Designing a minibinder for a Micrococcales phosphoribosyltransferase domain-containing protein

Target sequence: MEVTPVWYATEYSEPISRIMTAYKDQNRTALINYLAPGLKQAVAEAVQVLGECWICVPPRNRVNFKKRGFDPVARLITGCDKSVPRQLPGNTLRFHRQVRDQRRLNKPGRESNMSGSMKANPGSKRVLLVDDVMTTGSTLKECTRALSAAGYEVAGICVLAKRNL

Starting binder, 91 residues: MSKEELFEELGKLYEEIADVKPPEERDETFEIYYSGSGEFEKNLFKALVLIDFDSENFDEDFEKEYESAQKRKQRFKERREEFLKRRRRRR

The two are predicted to dock like this:
């Protein structure tokens, strides 16, 4: 069975959840300066192991994107300097069906909500998936499936924070 | 103890969290590595001060964050201890 490496910069718990909420909901540009370095460090470590790759960010839920007006992970990556890899085009990976809010779902519910929900444009690049928070990994599993089905190689994953049980 | 001294103590505690290096984790899908640093954890504490600390509620905010940071450090220690127990059983 293939096992995908994941690098994370911190544990997702209090107070990190409050910082992330403030960043996402309050459009606090100054918080990028405190968050981006951790993501940059995780990406740098991943690239050192994996070699050349392209960054792909999971698609955002339609409701959350309308509320915020921006993609918080893509904005963090832009806040990193040019040492991080280039991103794939913004619509490379997308939802092709509506999904429920993951926060309300238990682990089996998160898996069924995400499974089969995404589609990717055809391609062949080596990909580093980058997200802000990993919980069950259901979103990242579906990203991997959709990208692999389209011809990409998902070489690894970086997240800013990981929840531990 | 002054507010400045209390902030310094919290900052050191957040930095110490990274010193407990949790072991890699693995399941059938992922192999997960900690790539944090003391500098980053201290920067997160600085961000927290910007968004949460209020001069009118300082003592309550301090107690809350001190307890939270201690719990994070303890969880990392427990995960490392469990990892070492499993390695000893396999040997």
């Amino acid at each position: 069975m293939e096992v995908t490496p994941v690098w994370y910069a911190t544990e997702y718990s209090e107070p990190i959840s409050r910082i992330m909420t403030a960043y996402k909901d309050q459009n606090r540009t100054a918080l990028i300066n405190y968050l981006a370095p951790g993501l940059k460090q995780a990406v740098a470590e991943a690239v050192q192991v994996l070699g050349e790759c392209w960054i792909c960010v999971p698609p955002r839920n339609r409701v959350n994107f309308k509320k915020r007006g921006f993609d918080p992970v893509a904005r963090l990556i832009t806040g990193c300097d040019k040492s991080v890899p280039r991103q794939l085009p913004g619509n490379t990976l997308r939802f092709h069906r509506q999904v429920r809010d993951q926060r309300r779902l238990n682990k089996p519910g998160r898996e069924s909500n995400m499974s089969g929900s995404m589609k990717a444009n055809p391609g062949s690049k080596r990909v580093l998936l980058v997200d802000d928070v990993m919980t069950t990994g259901s979103t990242l599993k579906e990203c991997t499936r959709a990208l692999s089905a389209a011809g990409y190689e998902v070489a690894g994953i970086c997240v800013l924070a990981k929840r531990n049980l | 103890m002054s507010k400045e001294e209390l902030f310094e103590e919290l900052g050191k505690l957040y930095e110490e969290i990274a010193d407990v290096k949790p072991p890699e984790e693995r399941d059938e899908t992922f192999e997960i590595y900690y790539s944090g640093s003391g500098e980053f954890e201290k920067n997160l504490f600085k961000a927290l001060v910007l968004i949460d600390f209020d001069s009118e509620n300082f003592d309550e905010d301090f107690e809350k964050e001190y307890e939270s940071a201690q719990k994070r450090k303890q969880r990392f220690k427990e995960r490392r201890e469990e990892f070492l127990k499993r390695r000893r059983r396999r040997r």

The binder meets the target in three areas. Its strand pairs with the target's T4 to Y8 strand, and its F30 rests against target V6, M134 and their neighbors. Its second helix lies along a largely hydrophobic surface that includes target I16, I19, L31 and Y34. Its third helix passes the charged target residues E11 and R18.

All structures and outcomes here come from computation and have not been tested by experiment. Each candidate is compared with the parent sequence, the best design up to that point, and every edit refers to a binder position.

1. With T29D and F40W, the candidate is predicted to bind better. In the binder's loop, D29 keeps the backbone hydrogen bond to target T4 and adds a salt bridge to target K141. On the second helix, W40 still packs against target A9, T10, G38 and L160, trades L35 for P37, and hydrogen bonds to the backbone of target Y34. Tryptophan has a ring NH that phenylalanine lacks. Either edit could account for the gain, and both enter the parent sequence.

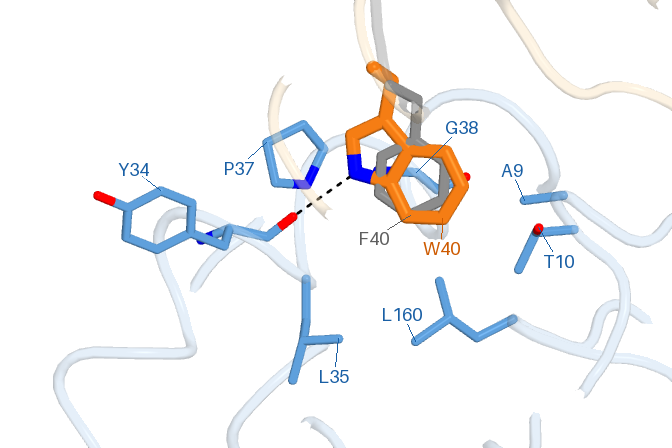
F40W among target A9, T10, Y34, P37, G38 and L160, with the old side chain gray, the new one orange and target residues blue. These views use one predicted model apiece and draw its polar contacts as dashes; the text goes by what most predictions agree on, which may be fewer bonds.

2. L50K and D52N together make predicted binding much worse. Binder L50 packs against the ring of target Y34, whereas lysine makes a hydrogen bond to it instead. Binder D52 has a salt bridge with target R18, which neutral asparagine hardly reaches. Giving up both hydrophobic packing and a charge pair probably costs more than the hydrogen bond returns. Neither edit is kept.

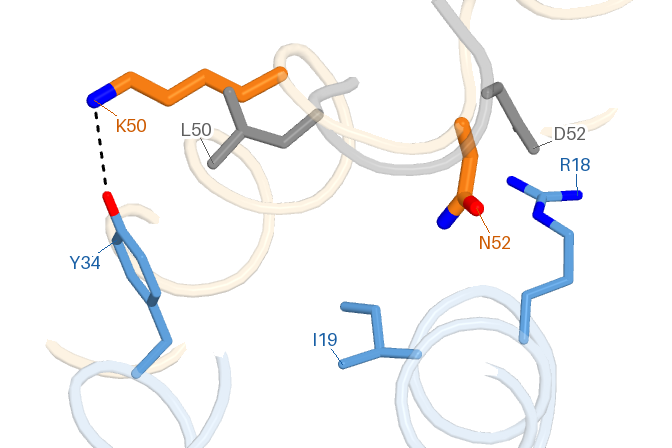
L50K and D52N beside target R18, I19 and Y34.

3. D61I is predicted to bind better. On the third helix, aspartate pairs with target R18, while isoleucine only grazes it. Elsewhere, binder S35 regains its packing on target W7. These contacts do not readily explain the gain, though isoleucine may benefit from being more comfortable in a helix than aspartate. I61 joins the parent sequence.

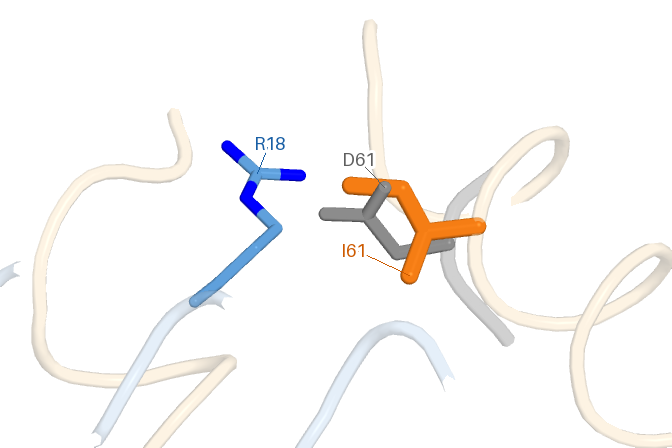
D61I next to target R18.

4. The candidate carrying F30W and W40Y is predicted to bind worse. Binder W30 keeps the phenylalanine's partners and also reaches target T4 and L140. Binder Y40 loses target T10 and L160, and its hydrogen bond goes to the backbone of target L35 in place of Y34. Tyrosine may fill this site less well, or tryptophan may crowd position 30, but the pair cannot be separated. The parent sequence stays.

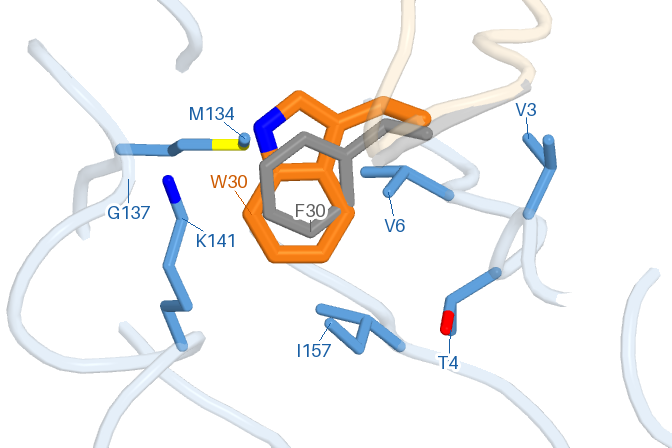
F30W against target T4, V6, M134, G137, K141 and I157.

5. Predicted binding also gets worse with F30M and I32V, both on the binder's strand. M30 holds on to target V6 and M134 but leaves G137, K141 and I157. V32 touches the same target residues as isoleucine: V6, Y8 and K162. The salt bridge from binder E25 to target K162 also disappears. A slim, flexible methionine plausibly covers this patch less well than a ring, although the smaller valine may contribute. Both edits are dropped.

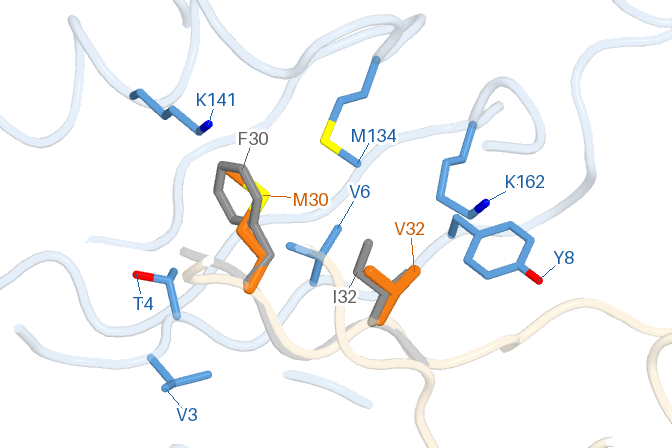
F30M and I32V near target V6, Y8, M134, K141 and K162.

6. S35T with S37T leaves predicted binding about the same. In the loop after the binder's strand, T35 preserves the backbone pairing with target Y8 and the packing on W7 and A42. It loses hydrogen bonds to target Q41 and E45 but gains another to the Y8 backbone. Position 37 goes from brushing target Q41 to having no lasting contact. The loop seems to tolerate these small changes, and the parent sequence keeps its serines.

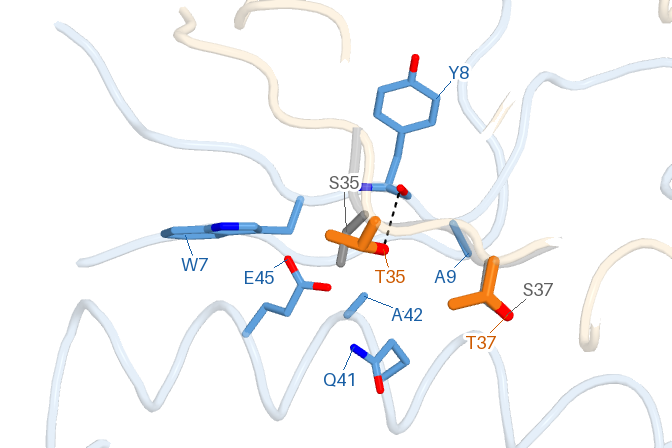
S35T and S37T near target W7, Y8, Q41, A42 and E45.

7. Given N57E and S68Y, the binder is predicted to bind better. Neither original residue, both on the third helix, has a steady contact with the target. E57 now forms a salt bridge with target R18, while Y68 packs on target E11 and S13 and hydrogen bonds to E11. The longer side chains appear to bridge gaps with suitable chemistry, though their separate shares are unknown. Both are carried forward.

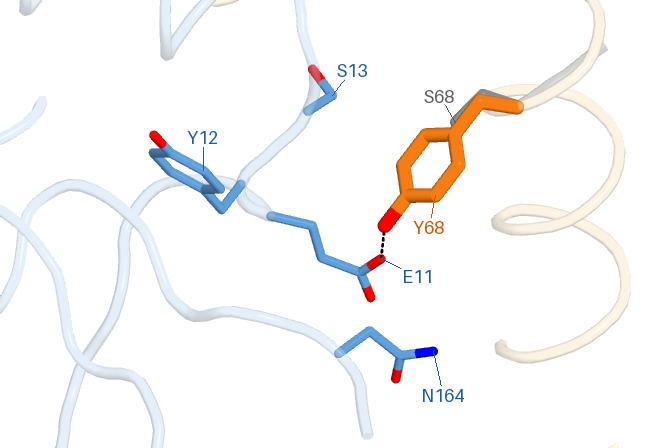
S68Y beside target E11, Y12, S13 and N164.

8. A47L and R79D produce no clear change in predicted binding. On the second helix, L47 adds target L31 to the alanine's partners, target I19 and Y34. Meanwhile, nearby binder L44 loses target Y34 and L35, so the extra bulk may simply redistribute the packing. Position 79 has no stable target contact with either charge. The parent sequence is unchanged.

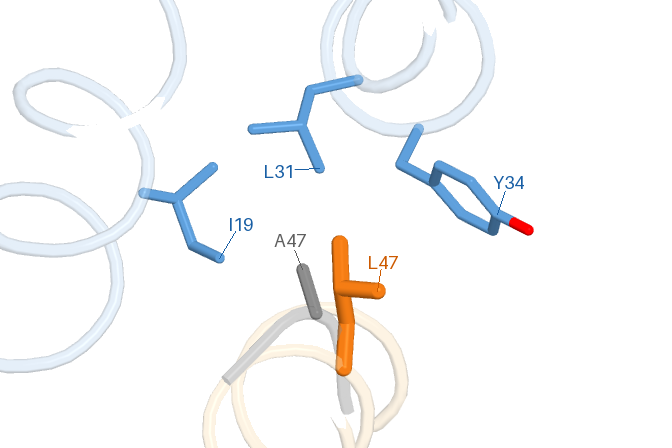
A47L facing target I19, L31 and Y34.

9. The pair D29E and L44E is predicted to bind much worse. The model cannot place this binder with confidence, so its new contacts are unknown. In the parent sequence, D29 pairs with target K141, and L44 sits among target I16, I19, Y34 and L35. Putting a carboxylate into that hydrophobic cluster is the likelier problem, since D29E only lengthens an existing acid, but neither edit is tried alone. Both are discarded.

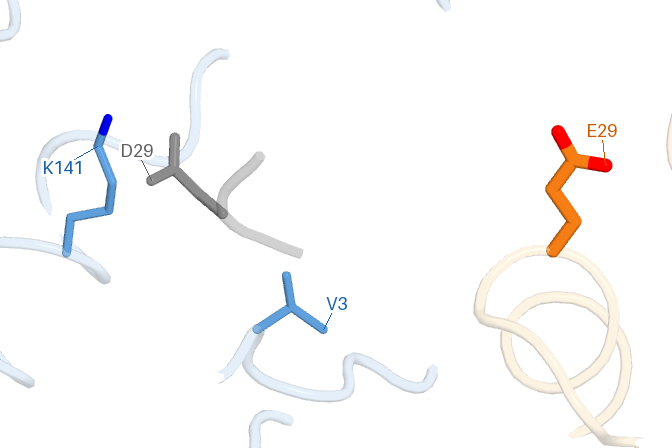
D29E, laid onto the parent sequence's pose, near target V3 and K141.

10. For Y68H, predicted binding is essentially level. Like the binder's tyrosine, histidine packs on target E11 and S13 and hydrogen bonds to E11. This suggests that either polar ring can do the job. Y68 remains in the parent sequence.

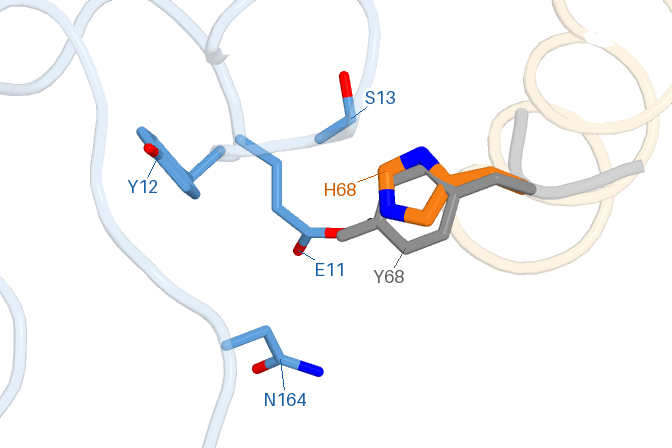
Y68H alongside target E11, Y12, S13 and N164.

11. S37Q is predicted to bind about as well as the parent sequence. The longer glutamine packs against target Q41, which serine scarcely touches. Contact between flexible polar side chains at this binder loop apparently adds little, and the edit is not kept.

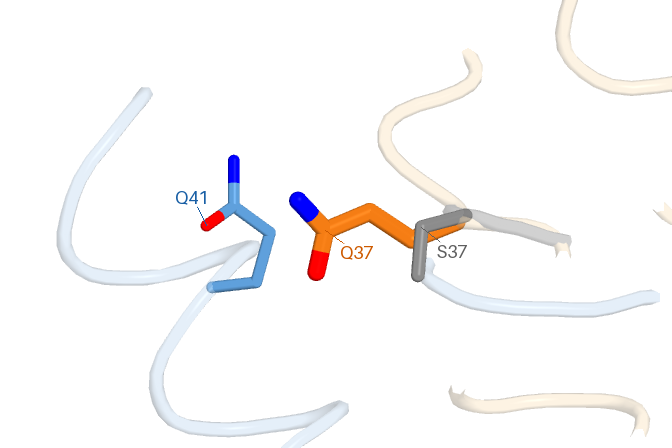
S37Q next to target Q41.

12. With E25F and F45Q, the prediction is for much worse binding. In the binder's loop, F25 exchanges the salt bridge to target K162 for packing on target L165, and binder I32 loses K162 as well. On the second helix, Q45 still touches target P15, but a polar amide is a less natural partner for proline than an aromatic ring. Either change could be responsible, and neither is retained.

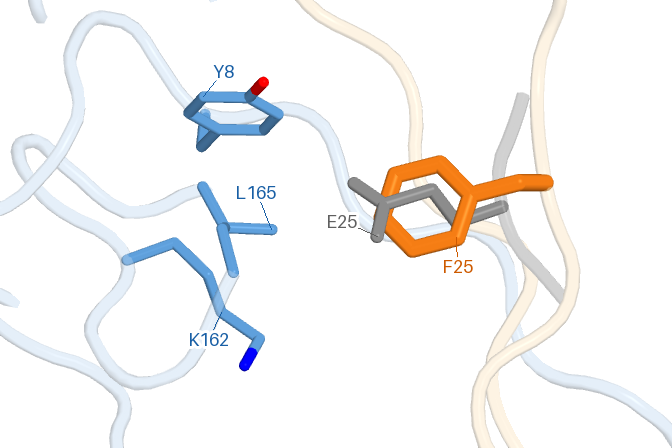
E25F near target Y8, K162 and L165.

13. Combining S35I and I51K makes little difference to predicted binding. Binder I35 keeps the backbone pairing with target Y8 and spreads its packing to target Y8, A9, Q41 and A42. Binder K51 leaves the isoleucine's site on target R18, I19 and A22 and lies against target Y34. A gain at one position may offset a loss at the other, or both may be nearly neutral. The parent sequence stands.

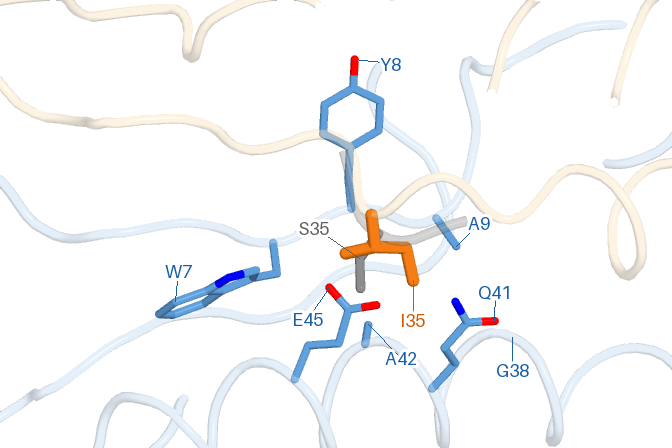
S35I among target W7, Y8, A9, Q41, A42 and E45.

14. E65D plus Y68F is predicted to bind much worse. On the third helix, the shorter D65 still packs on target P15 but loses the hydrogen bond to target S13. F68 has no hydroxyl and loses both the hydrogen bond and the packing with target E11, keeping only S13. Since histidine is tolerated at 68, a polar group on the ring may matter, though E65D could explain some or all of the drop. Neither edit goes forward.

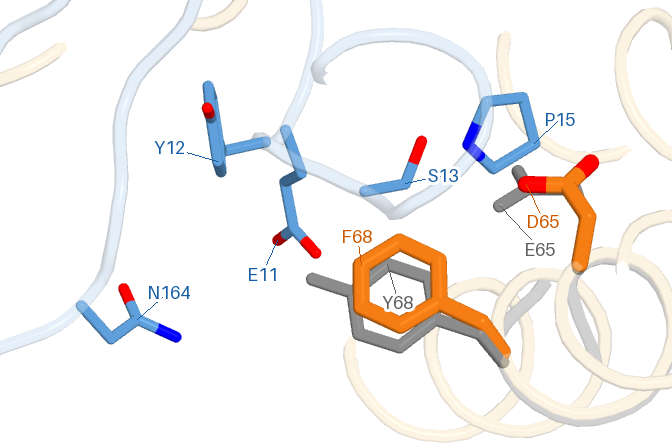
Y68F and E65D beside target E11, S13 and P15.

15. K64E and F76L, both on the third helix, give much worse predicted binding. Position 64 only skims target E14 before and after. Binder F76 lightly touches target Y8 and E11, L76 has no steady contact, and binder R72 gains a salt bridge to E11. These small shifts do not explain so large a drop. Repulsion from target E14 or looser packing within the binder is possible, but speculative. The parent sequence is retained.

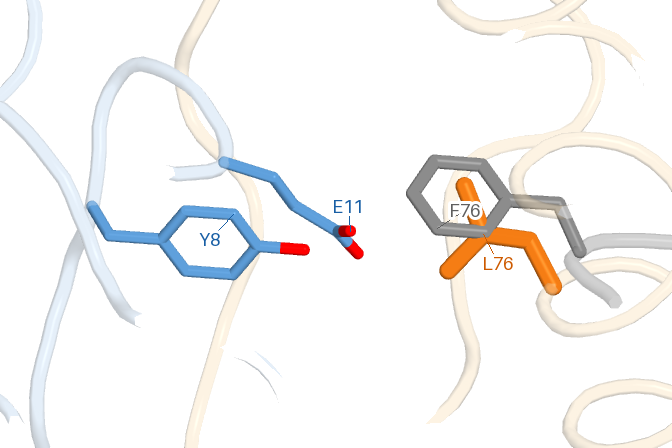
F76L near target Y8 and E11.

The best design overall is candidate 7, which carries T29D, F40W, N57E, D61I and S68Y. It is predicted to bind much better than the starting binder, and its interface is modelled with confidence.

Final sequence: MSKEELFEELGKLYEEIADVKPPEERDEDFEIYYSGSGEWEKNLFKALVLIDFDSEEFDEIFEKEYEYAQKRKQRFKERREEFLKRRRRRR

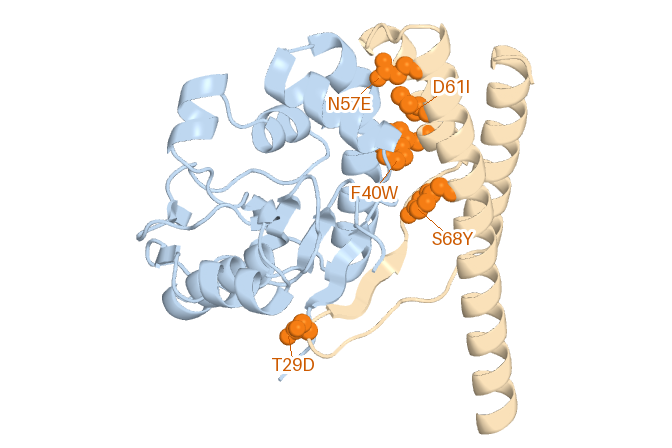
The final complex, with the target pale blue, the binder pale orange and the side chains that differ from the start as orange spheres.

For this target, the predictions favor a binder whose residues 29 to 35 pair through their backbone with target T4, V6 and Y8, with phenylalanine at 30 and isoleucine at 32 packed alongside. On the second helix, they favor tryptophan at 40 and hydrophobic side chains at 44, 45, 48 and 50, covering the surface around target P15, I19 and Y34.

Around this core, the favored design sets acids against the target's positive charges: binder E25 with K162, D29 with K141 and E57 with R18. Isoleucine is preferred to aspartate at 61, where in the final model it packs on target P15 and R18. Binder E65 reaches target S13, and a hydrogen-bonding ring at 68, tyrosine or histidine, suits target E11. Binder position 37 appears permissive, and 35 may be too.

The predictions argue against charges at binder positions 44 and 50, replacing the rings at 30, 40 and 45, removing the acids at 25 and 52, and weakening the hydrogen bonds from 65 and 68. They also advise caution with binder K64 and F76, despite their slight contact with the target. All of these warnings come from paired edits, so each is less certain for any single position.